Biochemist: The target is a bacterial ChrR-like cupin domain-containing protein.

Target sequence: MAMQNILPINPQLMDTMVRAEDAEWIPQPLDPQKAFIKVLYTGAESGRWAVHFRWLKGFVAPPHKHLSASHTFILKGKLQVRDGTLNTGDYIYEPNGMIHGATTALEDTEYLFICDGPVLFFDDTGFNAYLGWEELRRLQAGHAAAKKAAAKAAKPAPAKARAPAKAPARKSKAA

Starting minibinder: MDKEVMELFDAVVEVFKKYPYAFFGIDPNEKEIRKLAASFLLVAGFIDYEEFKELYKYVDEKYPNERR

Predicted complex (target, then binder):
Amino acid sequence: MAMQNILPINPQLMDTMVRAEDAEWIPQPLDPQKAFIKVLYTGAESGRWAVHFRWLKGFVAPPHKHLSASHTFILKGKLQVRDGTLNTGDYIYEPNGMIHGATTALEDTEYLFICDGPVLFFDDTGFNAYLGWEELRRLQAGHAAAKKAAAKAAKPAPAKARAPAKAPARKSKAA
Amino acid sequence: MDKEVMELFDAVVEVFKKYPYAFFGIDPNEKEIRKLAASFLLVAGFIDYEEFKELYKYVDEKYPNERR
Repeated sequence: MAMQNILPINPQLMDTMVRAEDAEWIPQPLDPQKAFIKVLYTGAESGRWAVHFRWLKGFVAPPHKHLSASHTFILKGKLQVRDGTLNTGDYIYEPNGMIHGATTALEDTEYLFICDGPVLFFDDTGFNAYLGWEELRRLQAGHAAAKKAAAKAAKPAPAKARAPAKAPARKSKAA
Repeated sequence: MDKEVMELFDAVVEVFKKYPYAFFGIDPNEKEIRKLAASFLLVAGFIDYEEFKELYKYVDEKYPNERR
């Protein structure tokens, strides 16, 4: 049959969809007051990952080296980079092997980041941290476990009635 | 600090001790774990911003001079 010629040989060749309303902001451990991630894609087979970053004004991402290419699209805000600024609607491609100096959010900023492999962080003592698809899945797992523990610890009435919890996230979105 | 807030905070801290996010390959210190817990509680809607600020102040006071 003609349709058989277009069927995927590998049944794992399926799309992945993340609904924006289902994805949750996860505080980044580096600066959980100013930096947040929505994880969009983690590819164990490819090593690729894609995230929606939210950085509040004044967050500084530390220097890092790309072990693969990455793509950045600014959804809103302003980032200071080595060669100037990236504004809403701007795009930057960062090639494999690029060493990235510190990046500063000049405004509350959100951007799509797609990376084809891990990044290495470093300081004067050498490379000391690694971010890739596995680290993002561990971040997701810890977030999920924290939600379960908090829901169990929160008796049905008191904590929920007291939590106008959107102010920092809303401020980030409004910027 | 409200007892209910501290119970939530302690519960989340215990989870993050078991999920050492490794901070990209490095184990977090006590201060980092607790700041993450406070931020999680705020973002997830379990505490308000005033309670969040109190937790951050408490963590900064109890764990001085710890940093990555």

Every structure and outcome here is computed, with nothing measured at the bench.

What do the binder edits F16Y, A44E and Y56I do?

Structural biologist: They come out far ahead in the prediction, giving a new incumbent, the design that later steps build on. Where Ala44 had no steady partner, Glu44 in helix 2 hydrogen-bonds to target His143 and touches Lys147, despite the target's nearby Glu24. Tyr16 adds target Gly142, while Ile56 keeps target Gln33. The hydrogen bond may help, but the pose shifts and no edit is isolated.

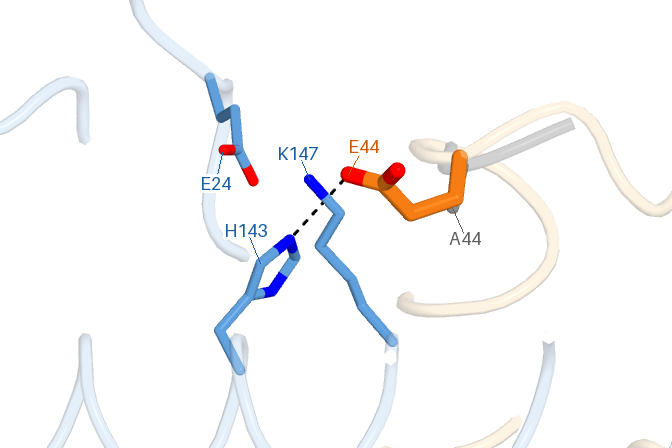
A44E beside target Glu24, His143 and Lys147, with the old side chain gray, the new orange and target residues blue. These views use one predicted model apiece and draw its polar contacts as dashes; the description keeps to bonds found in a majority of the models.

Biochemist: What about V12L, Y21E and F40L?

Structural biologist: Predicted binding is weaker, so the incumbent stays. Leu40 loses target Ala150, although Leu12 settles against it, and Glu21 keeps target Arg138. Leucine may cover the target helix less well than Phe40's ring.

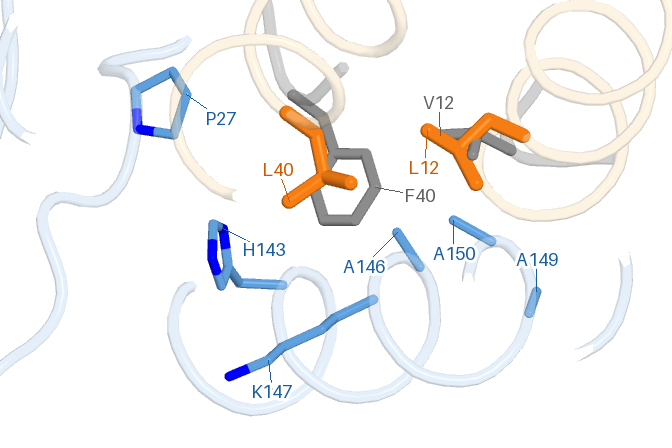
F40L and V12L near target His143, Ala146, Lys147 and Ala150.

Biochemist: And A22V, L36E and E44K?

Structural biologist: That step falls far behind in the prediction, with no reliable pose to interpret. One possible cost is putting a charge where Leu36 lay against the target's nonpolar Pro27 and Pro29.

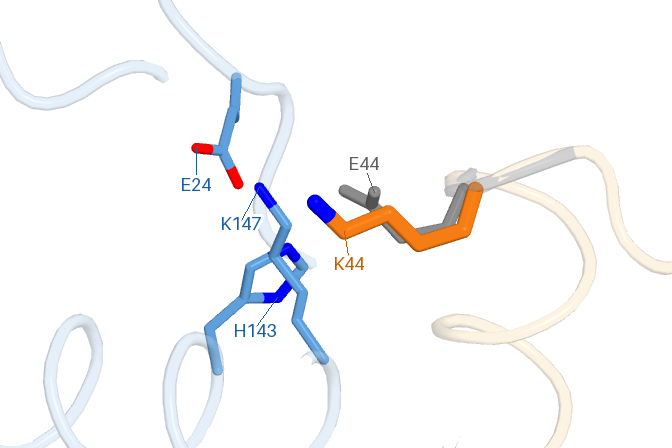
E44K, laid onto the earlier pose, near target Glu24, His143 and Lys147.

Biochemist: How do V12L, L36F and F40A fare?

Structural biologist: Predicted binding is much weaker, and the pose is again uncertain. Alanine removes the ring that lay along target His143, Ala146, Lys147 and Ala150, plausibly leaving a gap.

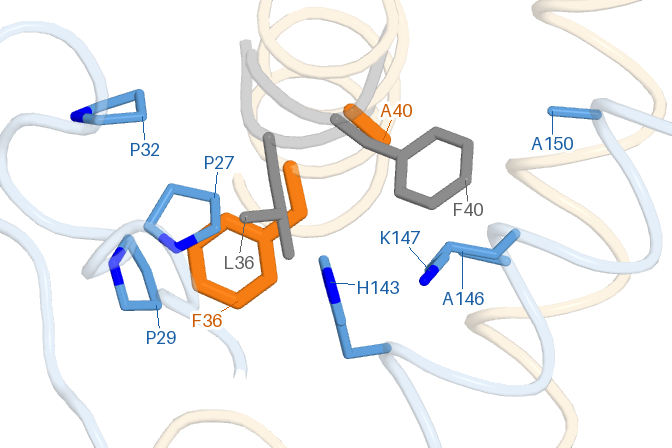
F40A and L36F near target Pro27, Pro29, His143 and Ala146.

Biochemist: What happens with A22G, F23M and L36E?

Structural biologist: They come out far behind in the prediction. The pose moves, Gly22 loses target Leu139, and Glu36 only grazes the target prolines, while Met23 retains target Pro29. Lost nonpolar contact is a likely contributor.

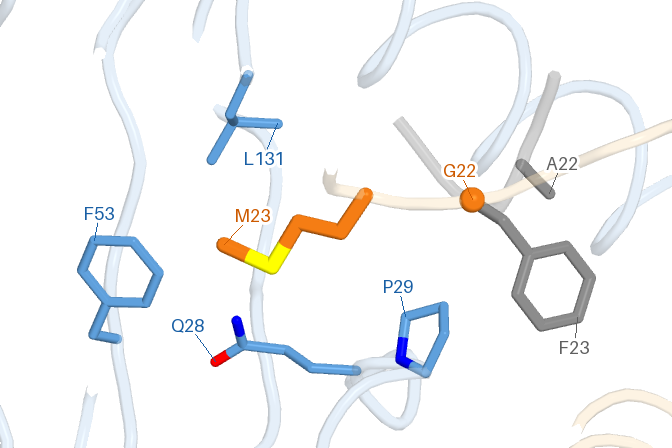
F23M and A22G near target Pro29 and Leu131, with the old binder laid onto the new pose.

Biochemist: And F24Y with F52Y?

Structural biologist: Predicted binding is stronger, and both edits enter the incumbent. Binder loop residue 24 trades target Pro29, Leu131 and Leu139 for Leu30 and Phe121, while Tyr52 eases away from target Gln33. The loop's ring may sit better, but either edit could be responsible.

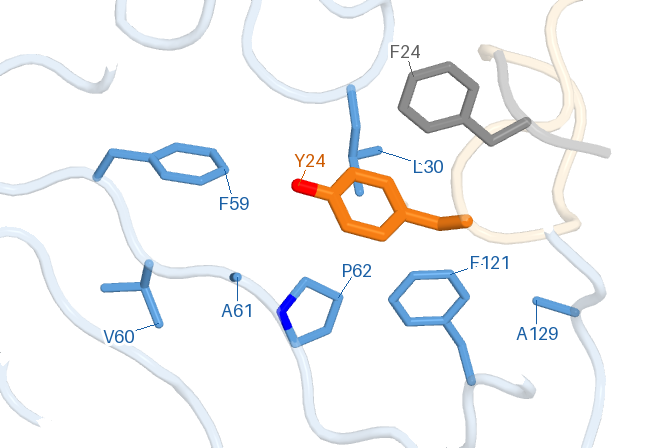
F24Y near target Leu30 and Phe121, with the old binder laid onto the new pose.

Biochemist: What do F23D, L41Y and R68P give?

Structural biologist: Much weaker predicted binding. In a shifted pose, Asp23 leaves target Gln28 and Pro29 for a salt bridge with Arg138, close to the negative Glu135. Repulsion and the missing ring may outweigh that bridge. Binder Tyr41 and Pro68 make no lasting contact.

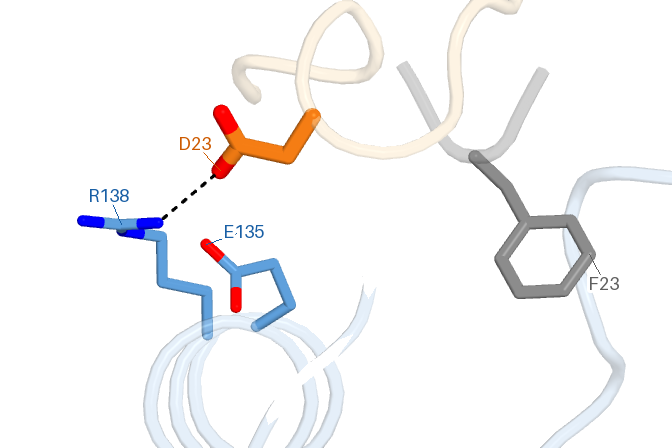
F23D near target Glu135 and Arg138, with the old binder laid onto the new pose.

Biochemist: How about K35E, F46M and I56L?

Structural biologist: The prediction is about level, so the incumbent stands. Glu35 loses the hydrogen bond to target Gln33, which Leu56 still touches, and Met46 keeps target Ala150 but drops Ala151 and Ala154. Those lost contacts appear dispensable.

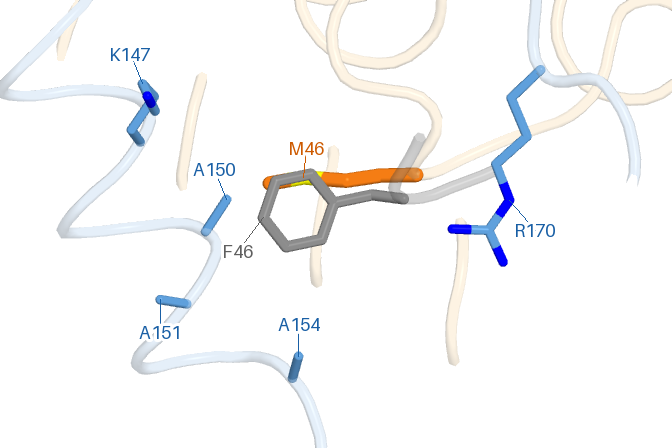
F46M near target Ala150, Ala151 and Ala154.

Biochemist: And L8M, F23L and K35I?

Structural biologist: Predicted binding hardly changes, and none is kept. Met8 still meets target Ala153 and Ala154, Leu23 retains target Pro29, and Ile35 rests on target Pro32 and Gln33 without lysine's hydrogen bond. These nonpolar replacements seem adequate.

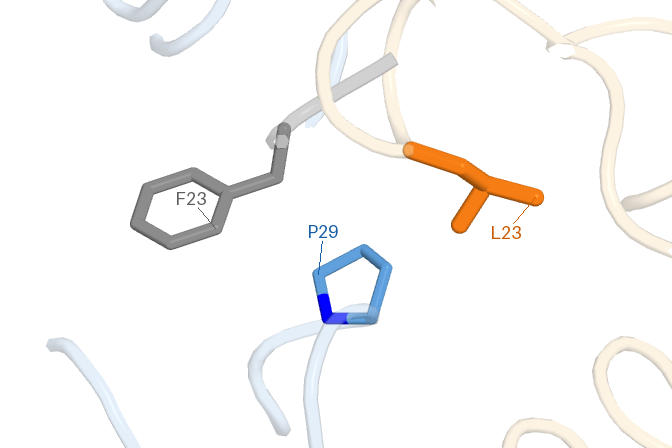
F23L beside target Pro29, with the old binder laid onto the new pose.

Biochemist: What comes of P20L and I26R?

Structural biologist: They roughly tie with the incumbent in the prediction and are dropped. In the binder loop, Leu20 gains target Pro29, while Arg26 loses isoleucine's faint contact with target Asn128 and Ala129. Extra contact need not mean progress.

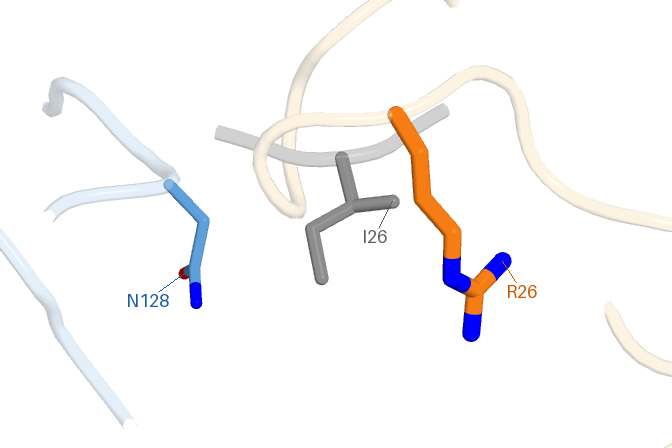
I26R near target Asn128.

Biochemist: And F23M with F40I?

Structural biologist: The pair lands far behind in the prediction. Met23 loses target Gln28, and Ile40 swaps target Lys147 for Pro27. Branched isoleucine may fit poorly where a flat ring lay, though Met23 could share the blame.

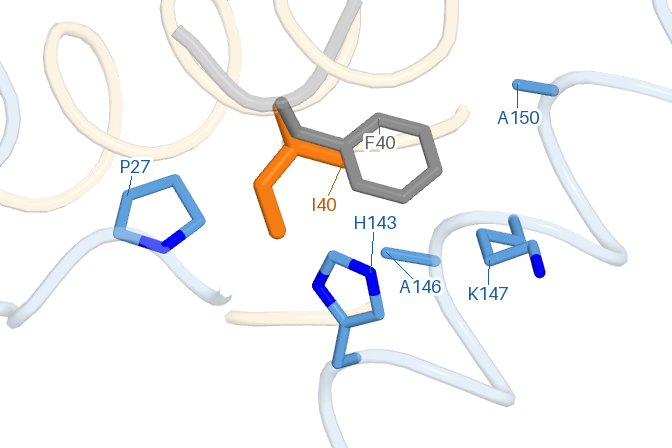
F40I near target Pro27, His143, Ala146 and Lys147.

Biochemist: How do Y21W, F46Q and Y52F compare?

Structural biologist: Predicted binding is far weaker. Trp21 adds target Arg138 and Leu139, but the pose shifts and Gln46 leaves the target's alanine patch. Since methionine was tolerated, binder position 46 may need nonpolar character.

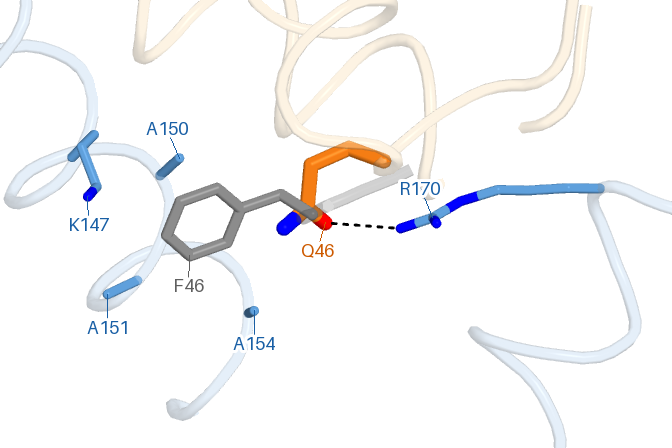
F46Q near target Ala150, Ala151 and Ala154.

Biochemist: What about L8V, Y21Q and E44R?

Structural biologist: This step is about even in the prediction and is not kept. The pose shifts, Val8 retains the target alanines, and Gln21 moves from target Pro29 to Arg138. Arg44 forms a salt bridge with target Glu24, but loses the hydrogen bond to His143 and sits near the positive Lys147. These effects may cancel.

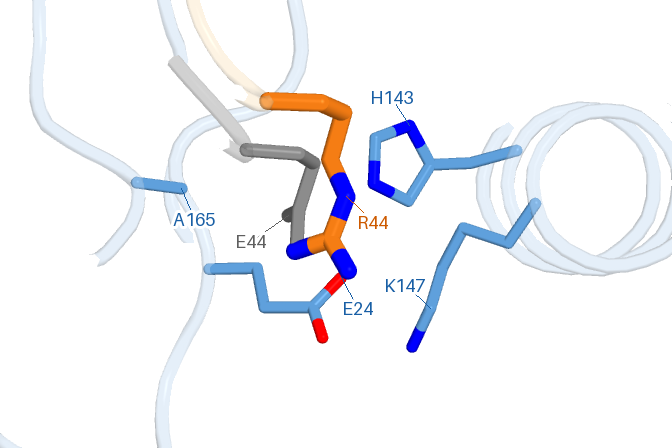
E44R near target Glu24, His143 and Lys147.

Biochemist: And K18E, Y21S and K35I?

Structural biologist: They come out ahead in the prediction and join the incumbent. Ile35 adds target Pro32, Ser21 meets target Arg138 instead of Pro29, and binder residue 18 still has no steady partner. K35I also appeared in a level step, so the contacts do not clearly explain the gain.

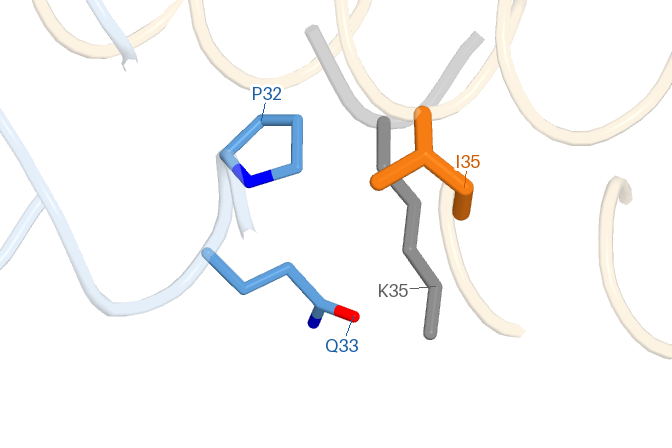
K35I beside target Pro32 and Gln33.

Biochemist: What do F23L and L36A do?

Structural biologist: Predicted binding is weaker. Ala36 loses target Pro27, and in the shifted pose Leu23 leaves target Pro29 for Gln28, Leu30 and Leu131. F23L was tolerated earlier, which points tentatively to the shortened side chain at 36.

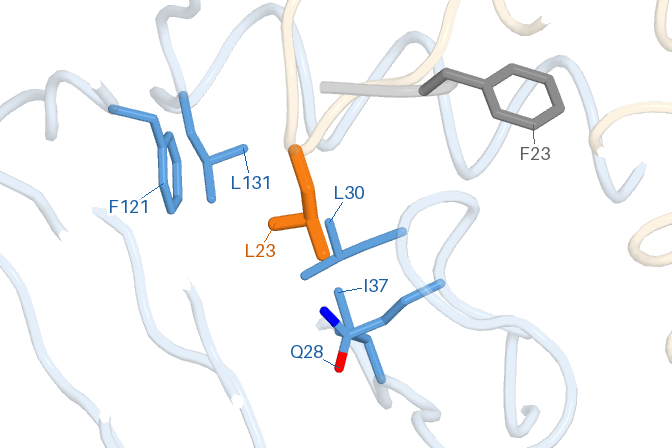
F23L near target Gln28, Leu30 and Leu131, with the old binder laid onto the new pose.

Biochemist: How about E7W, I35L and F40Y?

Structural biologist: The prediction puts them far behind. Trp7 reaches target Ala153 and Pro156, and Tyr40 hydrogen-bonds to target Lys147's backbone, but Leu35 only brushes target Pro32 and Gln33, and Glu44 loses target Lys147. The added hydroxyl may disturb a close fit, though the cause is unresolved.

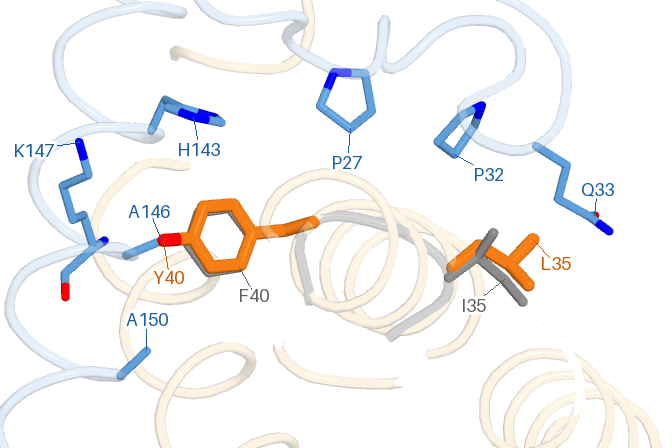
F40Y and I35L near target Pro32, Gln33, His143 and Lys147.

Biochemist: And V43W, E44F and Y52N?

Structural biologist: Predicted binding is much weaker. Phe44 and Asn52 lose the hydrogen bonds to target His143 and Gln33, respectively. Trp43 gains one to target Pro32's backbone, but binder Leu36 and Ser39 both lose target Pro27, suggesting that the added bulk displaces helix 2.

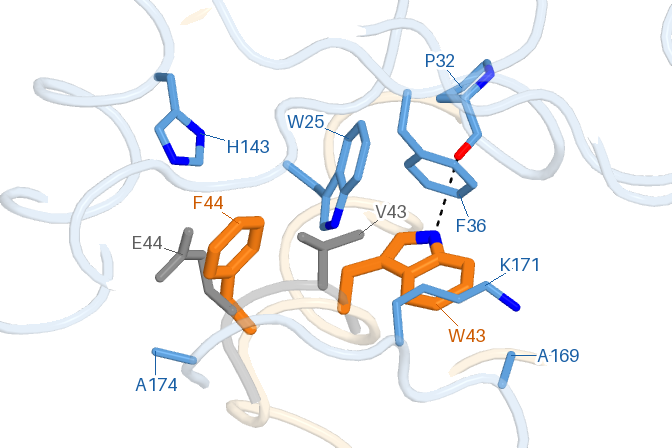
V43W and E44F near target Trp25, Pro32, Phe36 and His143.

Biochemist: Which design is best overall?

Structural biologist: The incumbent carrying F16Y, K18E, Y21S, F24Y, K35I, A44E, F52Y and Y56I. It comes out far ahead of the start, with a confidently predicted interface.

Its sequence: MDKEVMELFDAVVEVYKEYPSAFYGIDPNEKEIRILAASFLLVEGFIDYEEYKELIKYVDEKYPNERR

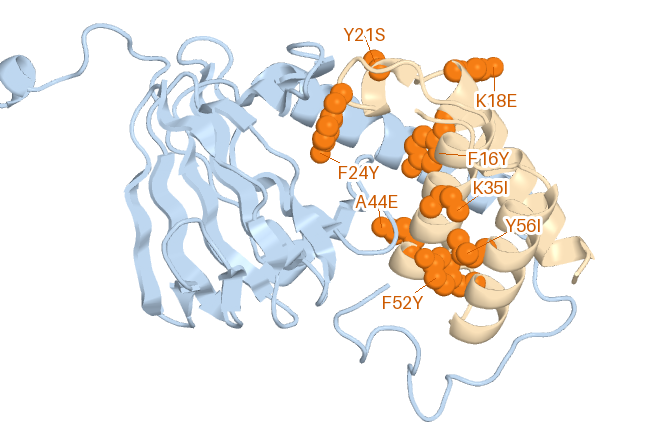
The final complex, with the target pale blue, the binder pale orange and side chains that differ from the start as orange spheres.

Biochemist: What does this target want from a binder?

Structural biologist: The predictions favor largely nonpolar coverage of two surfaces. Binder Leu8, Val15, Tyr16, Tyr19, Phe40 and Phe46 line the target's alanine-rich helix. Binder Phe23, Tyr24, Ile35, Leu36 and Ser39 cover its proline-rich stretch, with compact Val43 against target Trp25 and Phe36. Hydrogen bonds run from binder Tyr24, Ser39, Glu44 and Tyr52 to target Gln28, the Pro32 backbone, His143 and Gln33, respectively.

Because the edits come in groups, preferences at single binder positions are inferences. The predictions favor phenylalanine at 40, leucine at 36, phenylalanine or perhaps leucine at 23, nonpolar side chains at 8 and 46, and glutamate at 44, where arginine is also tolerated. They disfavor acidic residues at 23 or 36, glutamine at 46, large rings at 43 and 44 together, and every tested replacement of Phe40, even one that adds a hydrogen bond.